Student: Which surface does the binder cover on this target, a CSN8/PSMD8/EIF3K domain-containing protein from Rhynchospora?

The target sequence is: MVSDGAHFYDIAQTAQKEKCFLLPHVDVGREREKSLSCEIRKLGATMDLSQLHNALSSQSFDKVADICDELILHVASTGVGYQEEWPYAIHLLGHLYINDLNSARFLWKSVPQSIKEARPELVAAWKIGQCLWTKDYAGVYNAVQGFDWSPETSGIVTSFLENYRKKMFDLLTFAYSTIIISDVAHFMGMSEEDATKYAVEHGWSLDVPSKMLTVEKPKITTEQKVDSSKLQRLTEFVFHLEN

The starting minibinder, 77 residues long, is: MTFEEIAERLLEIARKAANADELAAQAREMMADEPGYELYIIPNGDNEALVTVFEDDDDDDDDYYKERRHIYFKKDQ

Computed backbone of the complex, before any changes:
């Protein structure tokens, strides 16, 4: 019973690791039973994902995680637990999009095993997260390209990968005056041919005999020189930002 | 502490917390000395949060847990 103007609810999980949790709901008598049945029917019929769909259609992918987190709190407050129609993959991708690996990991950890087994797109989204979590940065490209994303998720995944490549290219531009083609291909998750084309399109020049690309620096007020310590700092910088 | 003891302490913290920030700070302080457990908090404003505590499994796979408890926090303000 609520007695002091504060409400909190204890969530008790049954002894099954793979099941959704059930929240206690504070009601009285027969109205509780009727009210719960009515609430379940209304929630199932009226769960409003319109805010999420608007964010996806307007390509506001940076808002997806917060929208989903707010919606999941609403679901938790009703005591019904997670629903089967919850957009698990989109929720997880939303956290990956804003580079919130910690939230992505805990969301994945919280999902019942039966849902994971039934949702190959969710598993594919977590494979991206696993690569980031384990610092297998080249593996991110394979994880994205190795799955046929649904129309619902393809936009956020494509935008994620474009941002990921851009961030990597900017770090290479910062760290190098010259770099061999094979290293750019590795960092960018593309063939040597495509990496060369991408770099040349961004103003870099190619020395064909050496297979070296010369970096086109932005306007510089302070001289920067390439050395091995910059490669190490680039690696540390990428790890820091991704963690 | 045992998982049930941790869950009881988290409920006690939630009952006494003035807001979600105080809840998170006190819960994290308590959990800092508890290896084998993990804490996840989804806040919504100052007065609402979902707190999840995991007892980690003994194997190398961080994706699994032995026990999990959810605590819904809400203050009327």
């Amino acid at each position: 019973m609520v007695s002091d103007g504060a409400h909190f609810y204890d969530i008790a999980q049954t002894a099954q690791k793979e099941k959704c949790f059930l929240l206690p709901h504070v009601d009285v008598g027969r109205e509780r039973e009727k009210s719960l049945s009515c609430e379940i029917r209304k929630l199932g019929a009226t769960m409003d994902l319109s805010q999420l769909h608007n964010a996806l259609s307007s390509q506001s992918f940076d808002k997806v995680a917060d929208i989903c987190d707010e919606l999941i709190l609403h679901v938790a407050s009703t005591g019904v637990g997670y629903q089967e129609e919850w957009p698990y993959a989109i929720h997880l991708l939303g956290h990956l999009y804003i580079n919130d690996l910690n939230s992505a990991r805990f969301l994945w950890k919280s999902v019942p095993q039966s849902i994971k087994e039934a949702r190959p797109e969710l598993v594919a989204a977590w494979k991206i997260g696993q690569c980031l979590w384990t610092k297998d940065y080249a593996g991110v490209y394979n994880a994205v390209q190795g799955f046929d994303w649904s129309p619902e998720t393809s936009g956020i995944v494509t935008s994620f990968l474009e941002n990921y490549r851009k961030k990597m290219f900017d770090l290479l531009t910062f760290a190098y005056s010259t770099i061999i083609i094979s290293d750019v291909a590795h960092f960018m998750g593309m063939s040597e041919e495509d990496a060369t084309k991408y770099a040349v399109e961004h103003g870099w020049s190619l020395d064909v005999p050496s297979k070296m690309l010369t970096v086109e620096k932005p306007k510089i007020t302070t001289e920067q020189k390439v050395d091995s310590s910059k490669l190490q700092r680039l690696t540390e910088f990428v790890f820091h930002l991704e963690n | 502490m045992t998982f049930e003891e941790i869950a009881e302490r988290l409920l006690e913290i939630a009952r006494k917390a003035a807001n979600a920030d105080e809840l998170a700070a006190q819960a994290r302080e308590m959990m800092a000395d508890e290896p084998g457990y993990e804490l996840y908090i989804i806040p919504n404003g100052d007065n609402e949060a979902l707190v999840t505590v995991f007892e980690d499994d003994d194997d190398d796979d961080d994706d699994y847990y032995k026990e999990r408890r959810h605590i819904y926090f809400k203050k009327d303000q």

Tutor: At the start, its strands and a loop lie across a helical surface that includes the target's D69, L73, A76, S103, F106, W108 and K109. Every structure and outcome here is computed, and no affinity is measured. Mutations are in the binder, and each mutant is compared with the baseline, the best design so far.

Student: How does A49R+D63Y fare?

Tutor: It underperforms badly in silico. In the binder's loop, D63 hydrogen-bonds to target W108. Tyrosine lies against W108 and W126 but gives up that bond. On the second strand, R49 only grazes target L73, as alanine does. The lost bond may matter, but either mutation could be responsible.

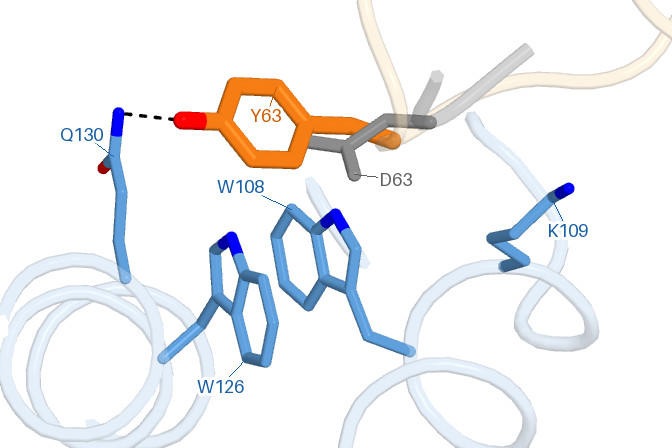
D63Y is shown with target W108, K109 and W126, with the old side chain gray, the new one orange and target residues blue. The close-ups each come from a single predicted structure, whose polar contacts are dashed; a bond that most other predictions lack is treated as absent in the text.

Student: What about Y65E?

Tutor: Predicted binding is sharply reduced. The binder's Y65, in the same loop, rests against target K109, and with glutamate no reliable pose emerges. An aromatic ring can cover the hydrocarbon stem of a lysine, and an opposite charge is apparently no substitute.

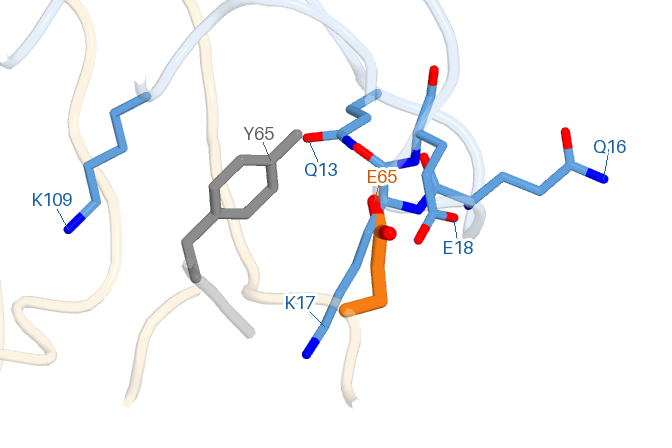
Y65E is laid onto the earlier design's pose, with target Q13, Q16, K17, E18 and K109.

Student: And L39I+Y40I?

Tutor: This mutant falls far below the baseline in silico, and its placement is uncertain. On the first strand, L39 only brushes target F106, while Y40 lies against F106 and hydrogen-bonds to target S103. Isoleucine has neither ring nor hydroxyl, but the two mutations cannot be judged separately.

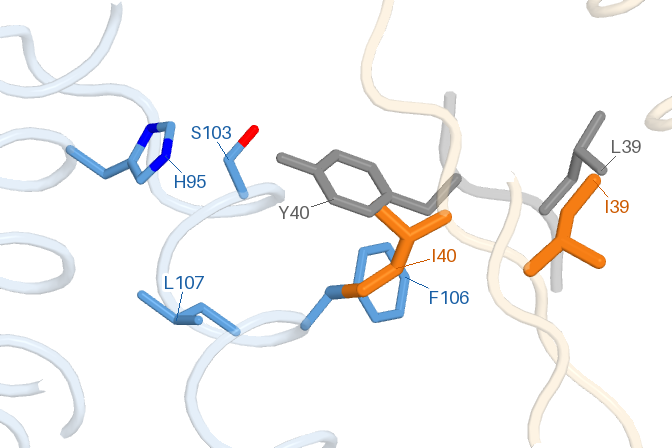
L39I+Y40I is shown near target H95, S103, F106 and L107.

Student: What does I71G do?

Tutor: Predicted binding is reduced. I71, on the third strand, has no consistent target contact, whereas glycine just reaches target L22 in a shifted pose. Lost contacts do not explain this, though glycine may make the strand too flexible.

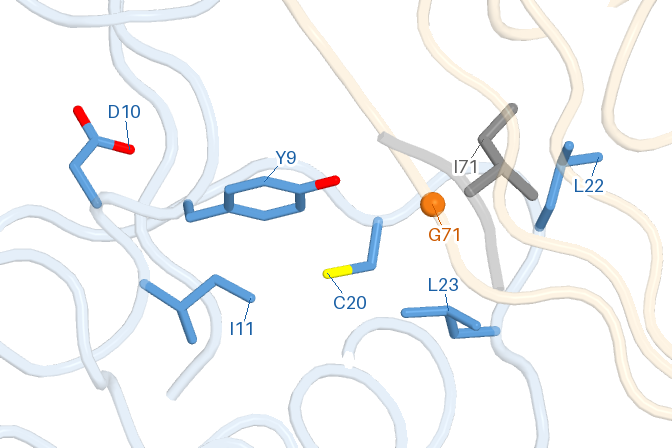
I71G is shown with target C20, L22 and L23.

Student: How about K74A?

Tutor: It outperforms the starting design in silico and becomes the baseline. K74, also on the third strand, has no lasting contact with the target. Alanine settles against target K19, and their backbones hydrogen-bond. Removing a positive charge probably makes it easier to approach that lysine.

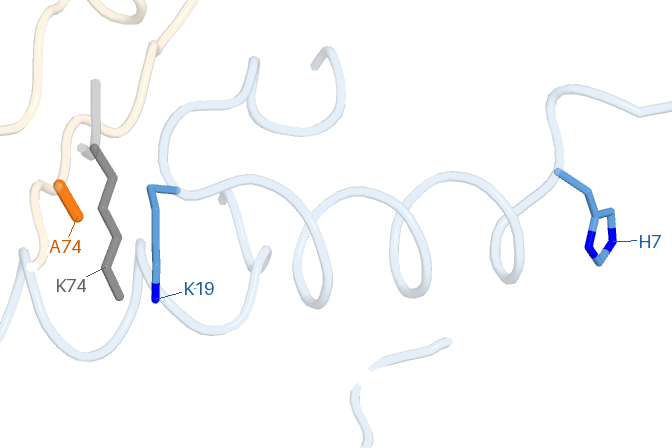
K74A is shown with target H7 and K19.

Student: What happens with A49V+A74P?

Tutor: Predicted binding is greatly reduced, and the complex cannot be modelled with confidence. A49 has only a glancing contact with target L73, but A74 makes the backbone bond to target K19. Proline lacks an amide hydrogen and fits poorly in strands, so it is a plausible cause, although valine may contribute.

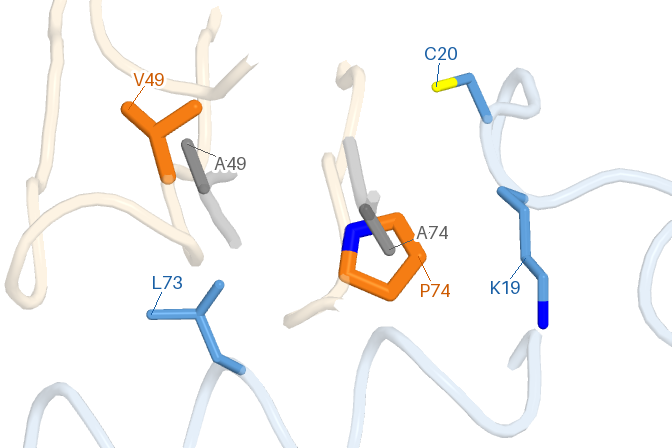
A49V+A74P is laid onto the earlier design's pose, with target K19, C20 and L73.

Student: And Y40E+I71F?

Tutor: It underperforms by a wide margin in silico, with no dependable pose. Glutamate puts a charge where Y40 meets target S103 and F106. Phenylalanine adds bulk where I71, in this baseline, sits against target L22. Either could disrupt the fit.

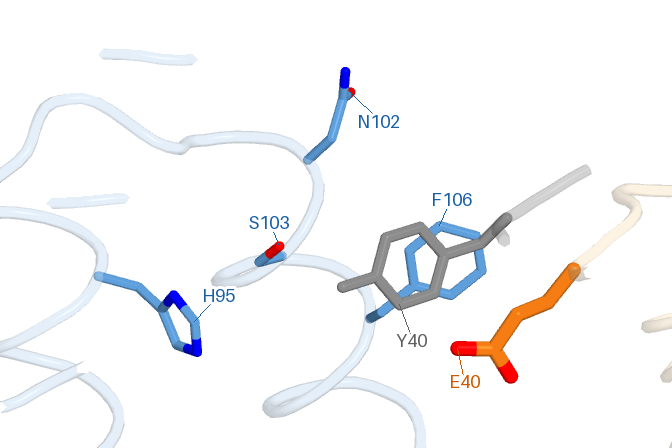
Y40E is shown with target H95, N102, S103 and F106.

Student: What does Y65E do now that the baseline carries K74A?

Tutor: Predicted binding is reduced, though less severely than before. Here Y65 touches target G29 and K109 and shares a backbone bond with target R30. Glutamate instead bonds to the backbone of target Q113. The binder's D56 and D62 also lose their salt bridges to target K109 and R105, respectively, suggesting that the tyrosine helps position the loop.

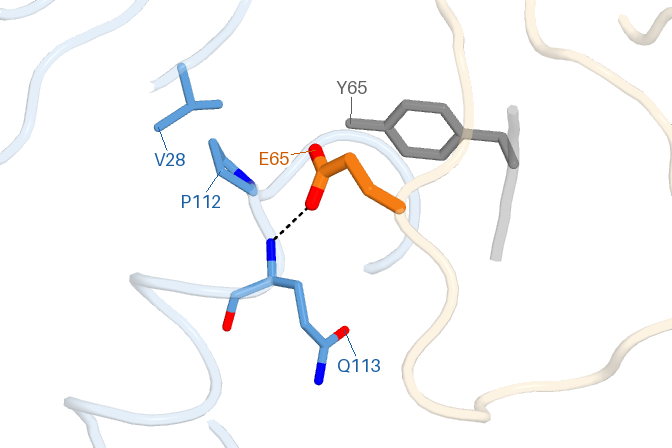
Y65E is shown with the old binder laid onto the new pose, near target V28, P112 and Q113.

Student: How does P43Q+H70Q compare?

Tutor: Predicted binding is improved, and both mutations join K74A in the baseline. Position 43, on the first strand, still only skims target L73. On the third strand, Q70 keeps histidine's packing and backbone bond with target L23. The differences lie elsewhere: the binder's R15, in the first helix, trades a salt bridge with target E18 for contacts with K19 and C20. Meanwhile, binder L50 leaves target L73, and binder D56 loses its bridge to target K109. Removing proline might regularize the strand, but neither mutation can take the credit alone.

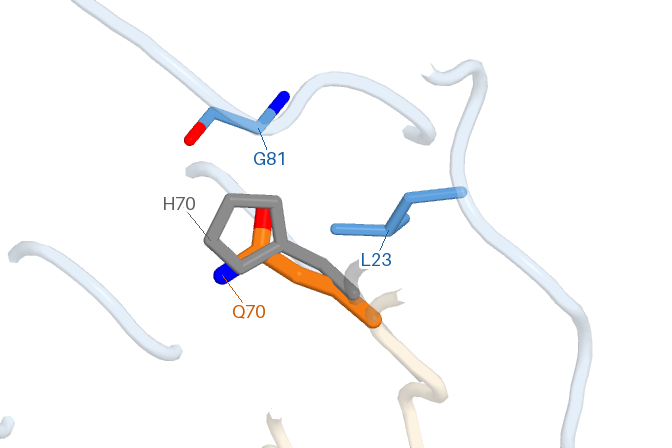
H70Q is shown with target L23 and G81.

Student: What about A14S?

Tutor: Predicted binding is essentially unchanged, so the baseline stays. Both alanine and serine nestle against target C20 from the first helix, presumably because they are similar in size. The binder's D56 regains its bridge to target K109 without evident benefit.

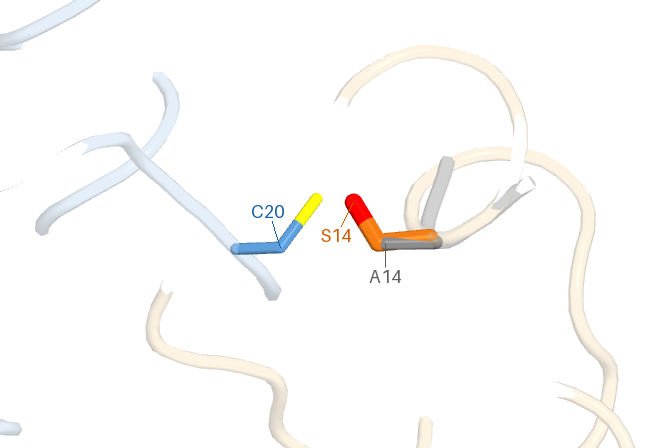
A14S is shown with target C20.

Student: And Y40N+A74Q?

Tutor: It is about level with the baseline in silico and is not kept. Asparagine still touches target F106 but loses tyrosine's bond to S103, while Q74 preserves the backbone bond with target K19. So the ring and hydroxyl at position 40 seem dispensable, at least in this combination.

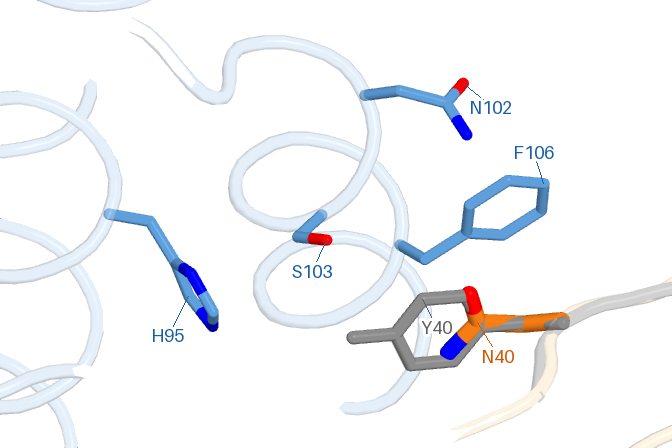
Y40N is shown with target H95, N102, S103 and F106.

Student: What comes of L11A+Y40N?

Tutor: This pair underperforms in silico. N40 again keeps only target F106. In the first helix, L11 lies against target C20 and F21, and alanine loses that hydrophobic contact. Since Y40N is tolerated alongside A74Q, L11A is the likelier cause, though it is not tested alone.

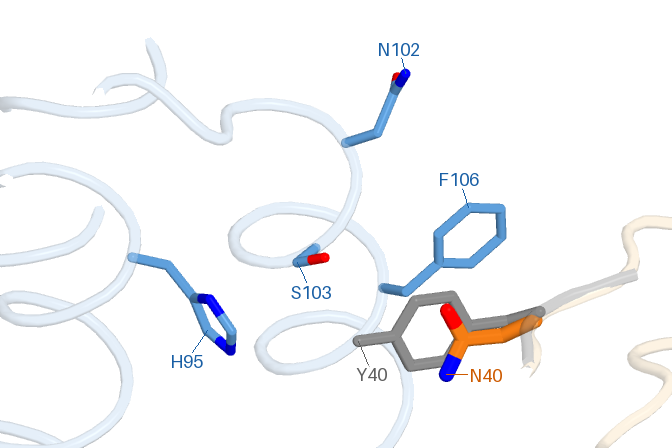
Y40N, from L11A+Y40N, is shown with target H95, N102, S103 and F106.

Student: How does A49K+F54M do?

Tutor: Predicted binding is much reduced. K49, like alanine, hardly reaches target L73. On the second strand, F54 spans target F106 and K109, whereas methionine keeps only F106, and the binder's Y64 loses its backbone bond to K109. A flat ring may fill this space better. However, every mutant with a larger residue at 49 fares poorly, so that position is also suspect.

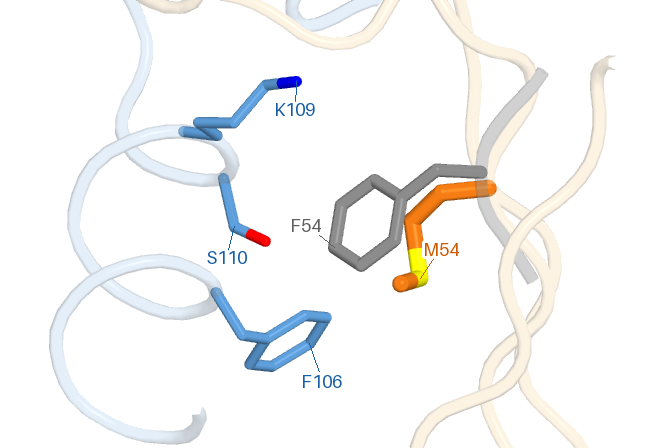
F54M is shown with target F106, K109 and S110.

Student: And F54R+Y72H?

Tutor: In silico it underperforms heavily and yields no trustworthy pose. Arginine puts a positive charge where F54 meets target F106 and K109. On the third strand, Y72 shares a backbone bond with target F21 and covers F21, A76 and S77, which the smaller, more polar histidine may do poorly. Their separate effects are unknown.

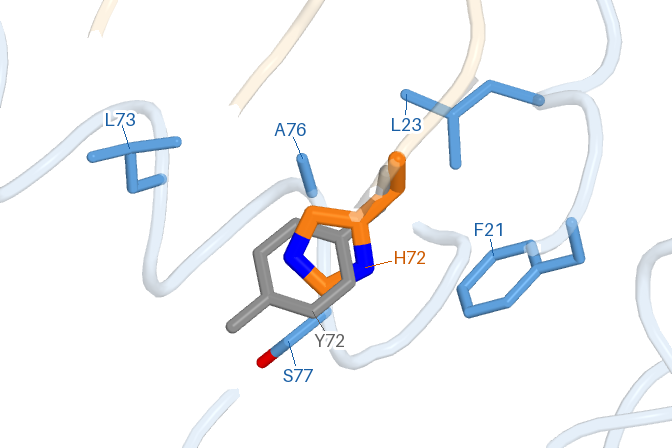
Y72H is shown with target F21, L23, L73, A76 and S77.

Student: What does A74Q do by itself?

Tutor: It leaves predicted binding about unchanged and is not adopted. Glutamine keeps alanine's backbone bond to target K19 and also rests against that residue. This suggests that the position needs an available backbone and no positive charge more than it needs a small side chain.

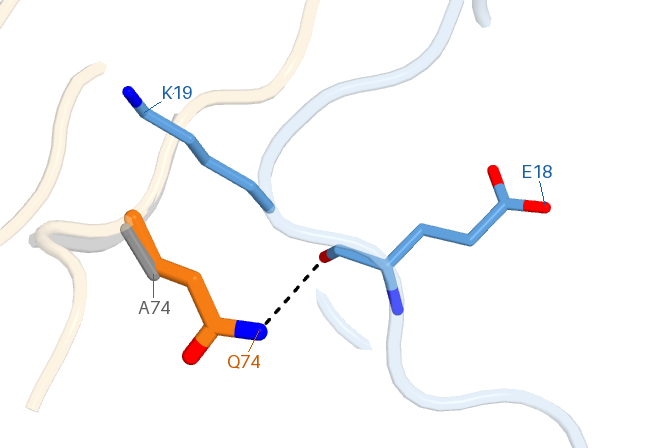
A74Q is shown with target E18 and K19.

Student: How about N44K?

Tutor: It roughly matches the baseline in silico, so it is not retained. N44, on the first strand, is at the fringe of target E70 and L73. Lysine leans on E70 without forming a salt bridge, while the binder's E48 loses contact with target L73. These small changes may offset each other.

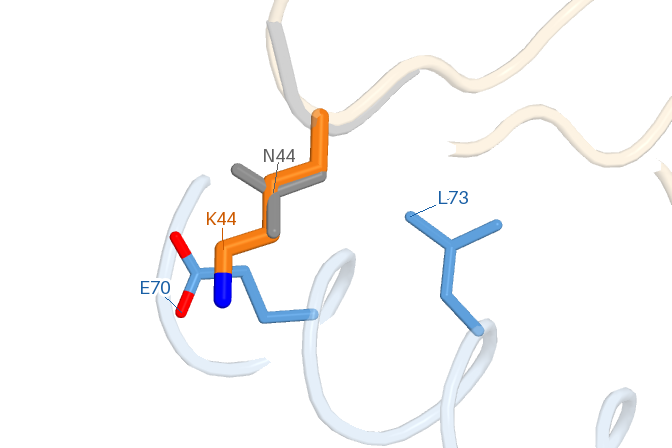
N44K is shown with target E70 and L73.

Student: Which design is best overall?

Tutor: The one carrying P43Q+H70Q+K74A. It far outperforms the start in silico, and its interface is predicted with confidence.

Its sequence is: MTFEEIAERLLEIARKAANADELAAQAREMMADEPGYELYIIQNGDNEALVTVFEDDDDDDDDYYKERRQIYFAKDQ

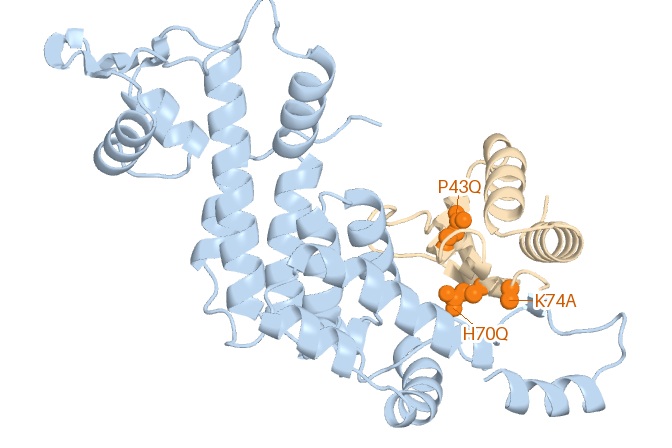
The final complex is shown with the target pale blue, the binder pale orange and the side chains at P43Q, H70Q and K74A as orange spheres.

Student: So what does this target want from a binder?

Tutor: The predictions favor a binder that engages both the target's helices and its stretch from K19 to L23. Along that stretch, binder positions 70, 72 and 74 pair their backbones with target L23, F21 and K19. Position 74 suits a neutral residue such as alanine or glutamine. Hydrophobic L11 and I71 support the pairing, and position 14 accepts alanine or serine. The glutamines at 43 and 70 are favored as a pair.

On the helices, the predictions favor the binder's Y65 against target K109. They also support keeping binder F54 by target F106, Y72 by A76 and D63 by W108, although that evidence comes from double mutants. Binder E38 bridges to target R105 and K109 but is never varied. Position 40 appears to accept tyrosine or asparagine, and 44 takes asparagine or lysine.

The predictions argue against glutamate at 65, glycine at 71 and lysine at 74. With less certainty, they also disfavor proline at 74, isoleucine or glutamate at 40, and larger residues at 49.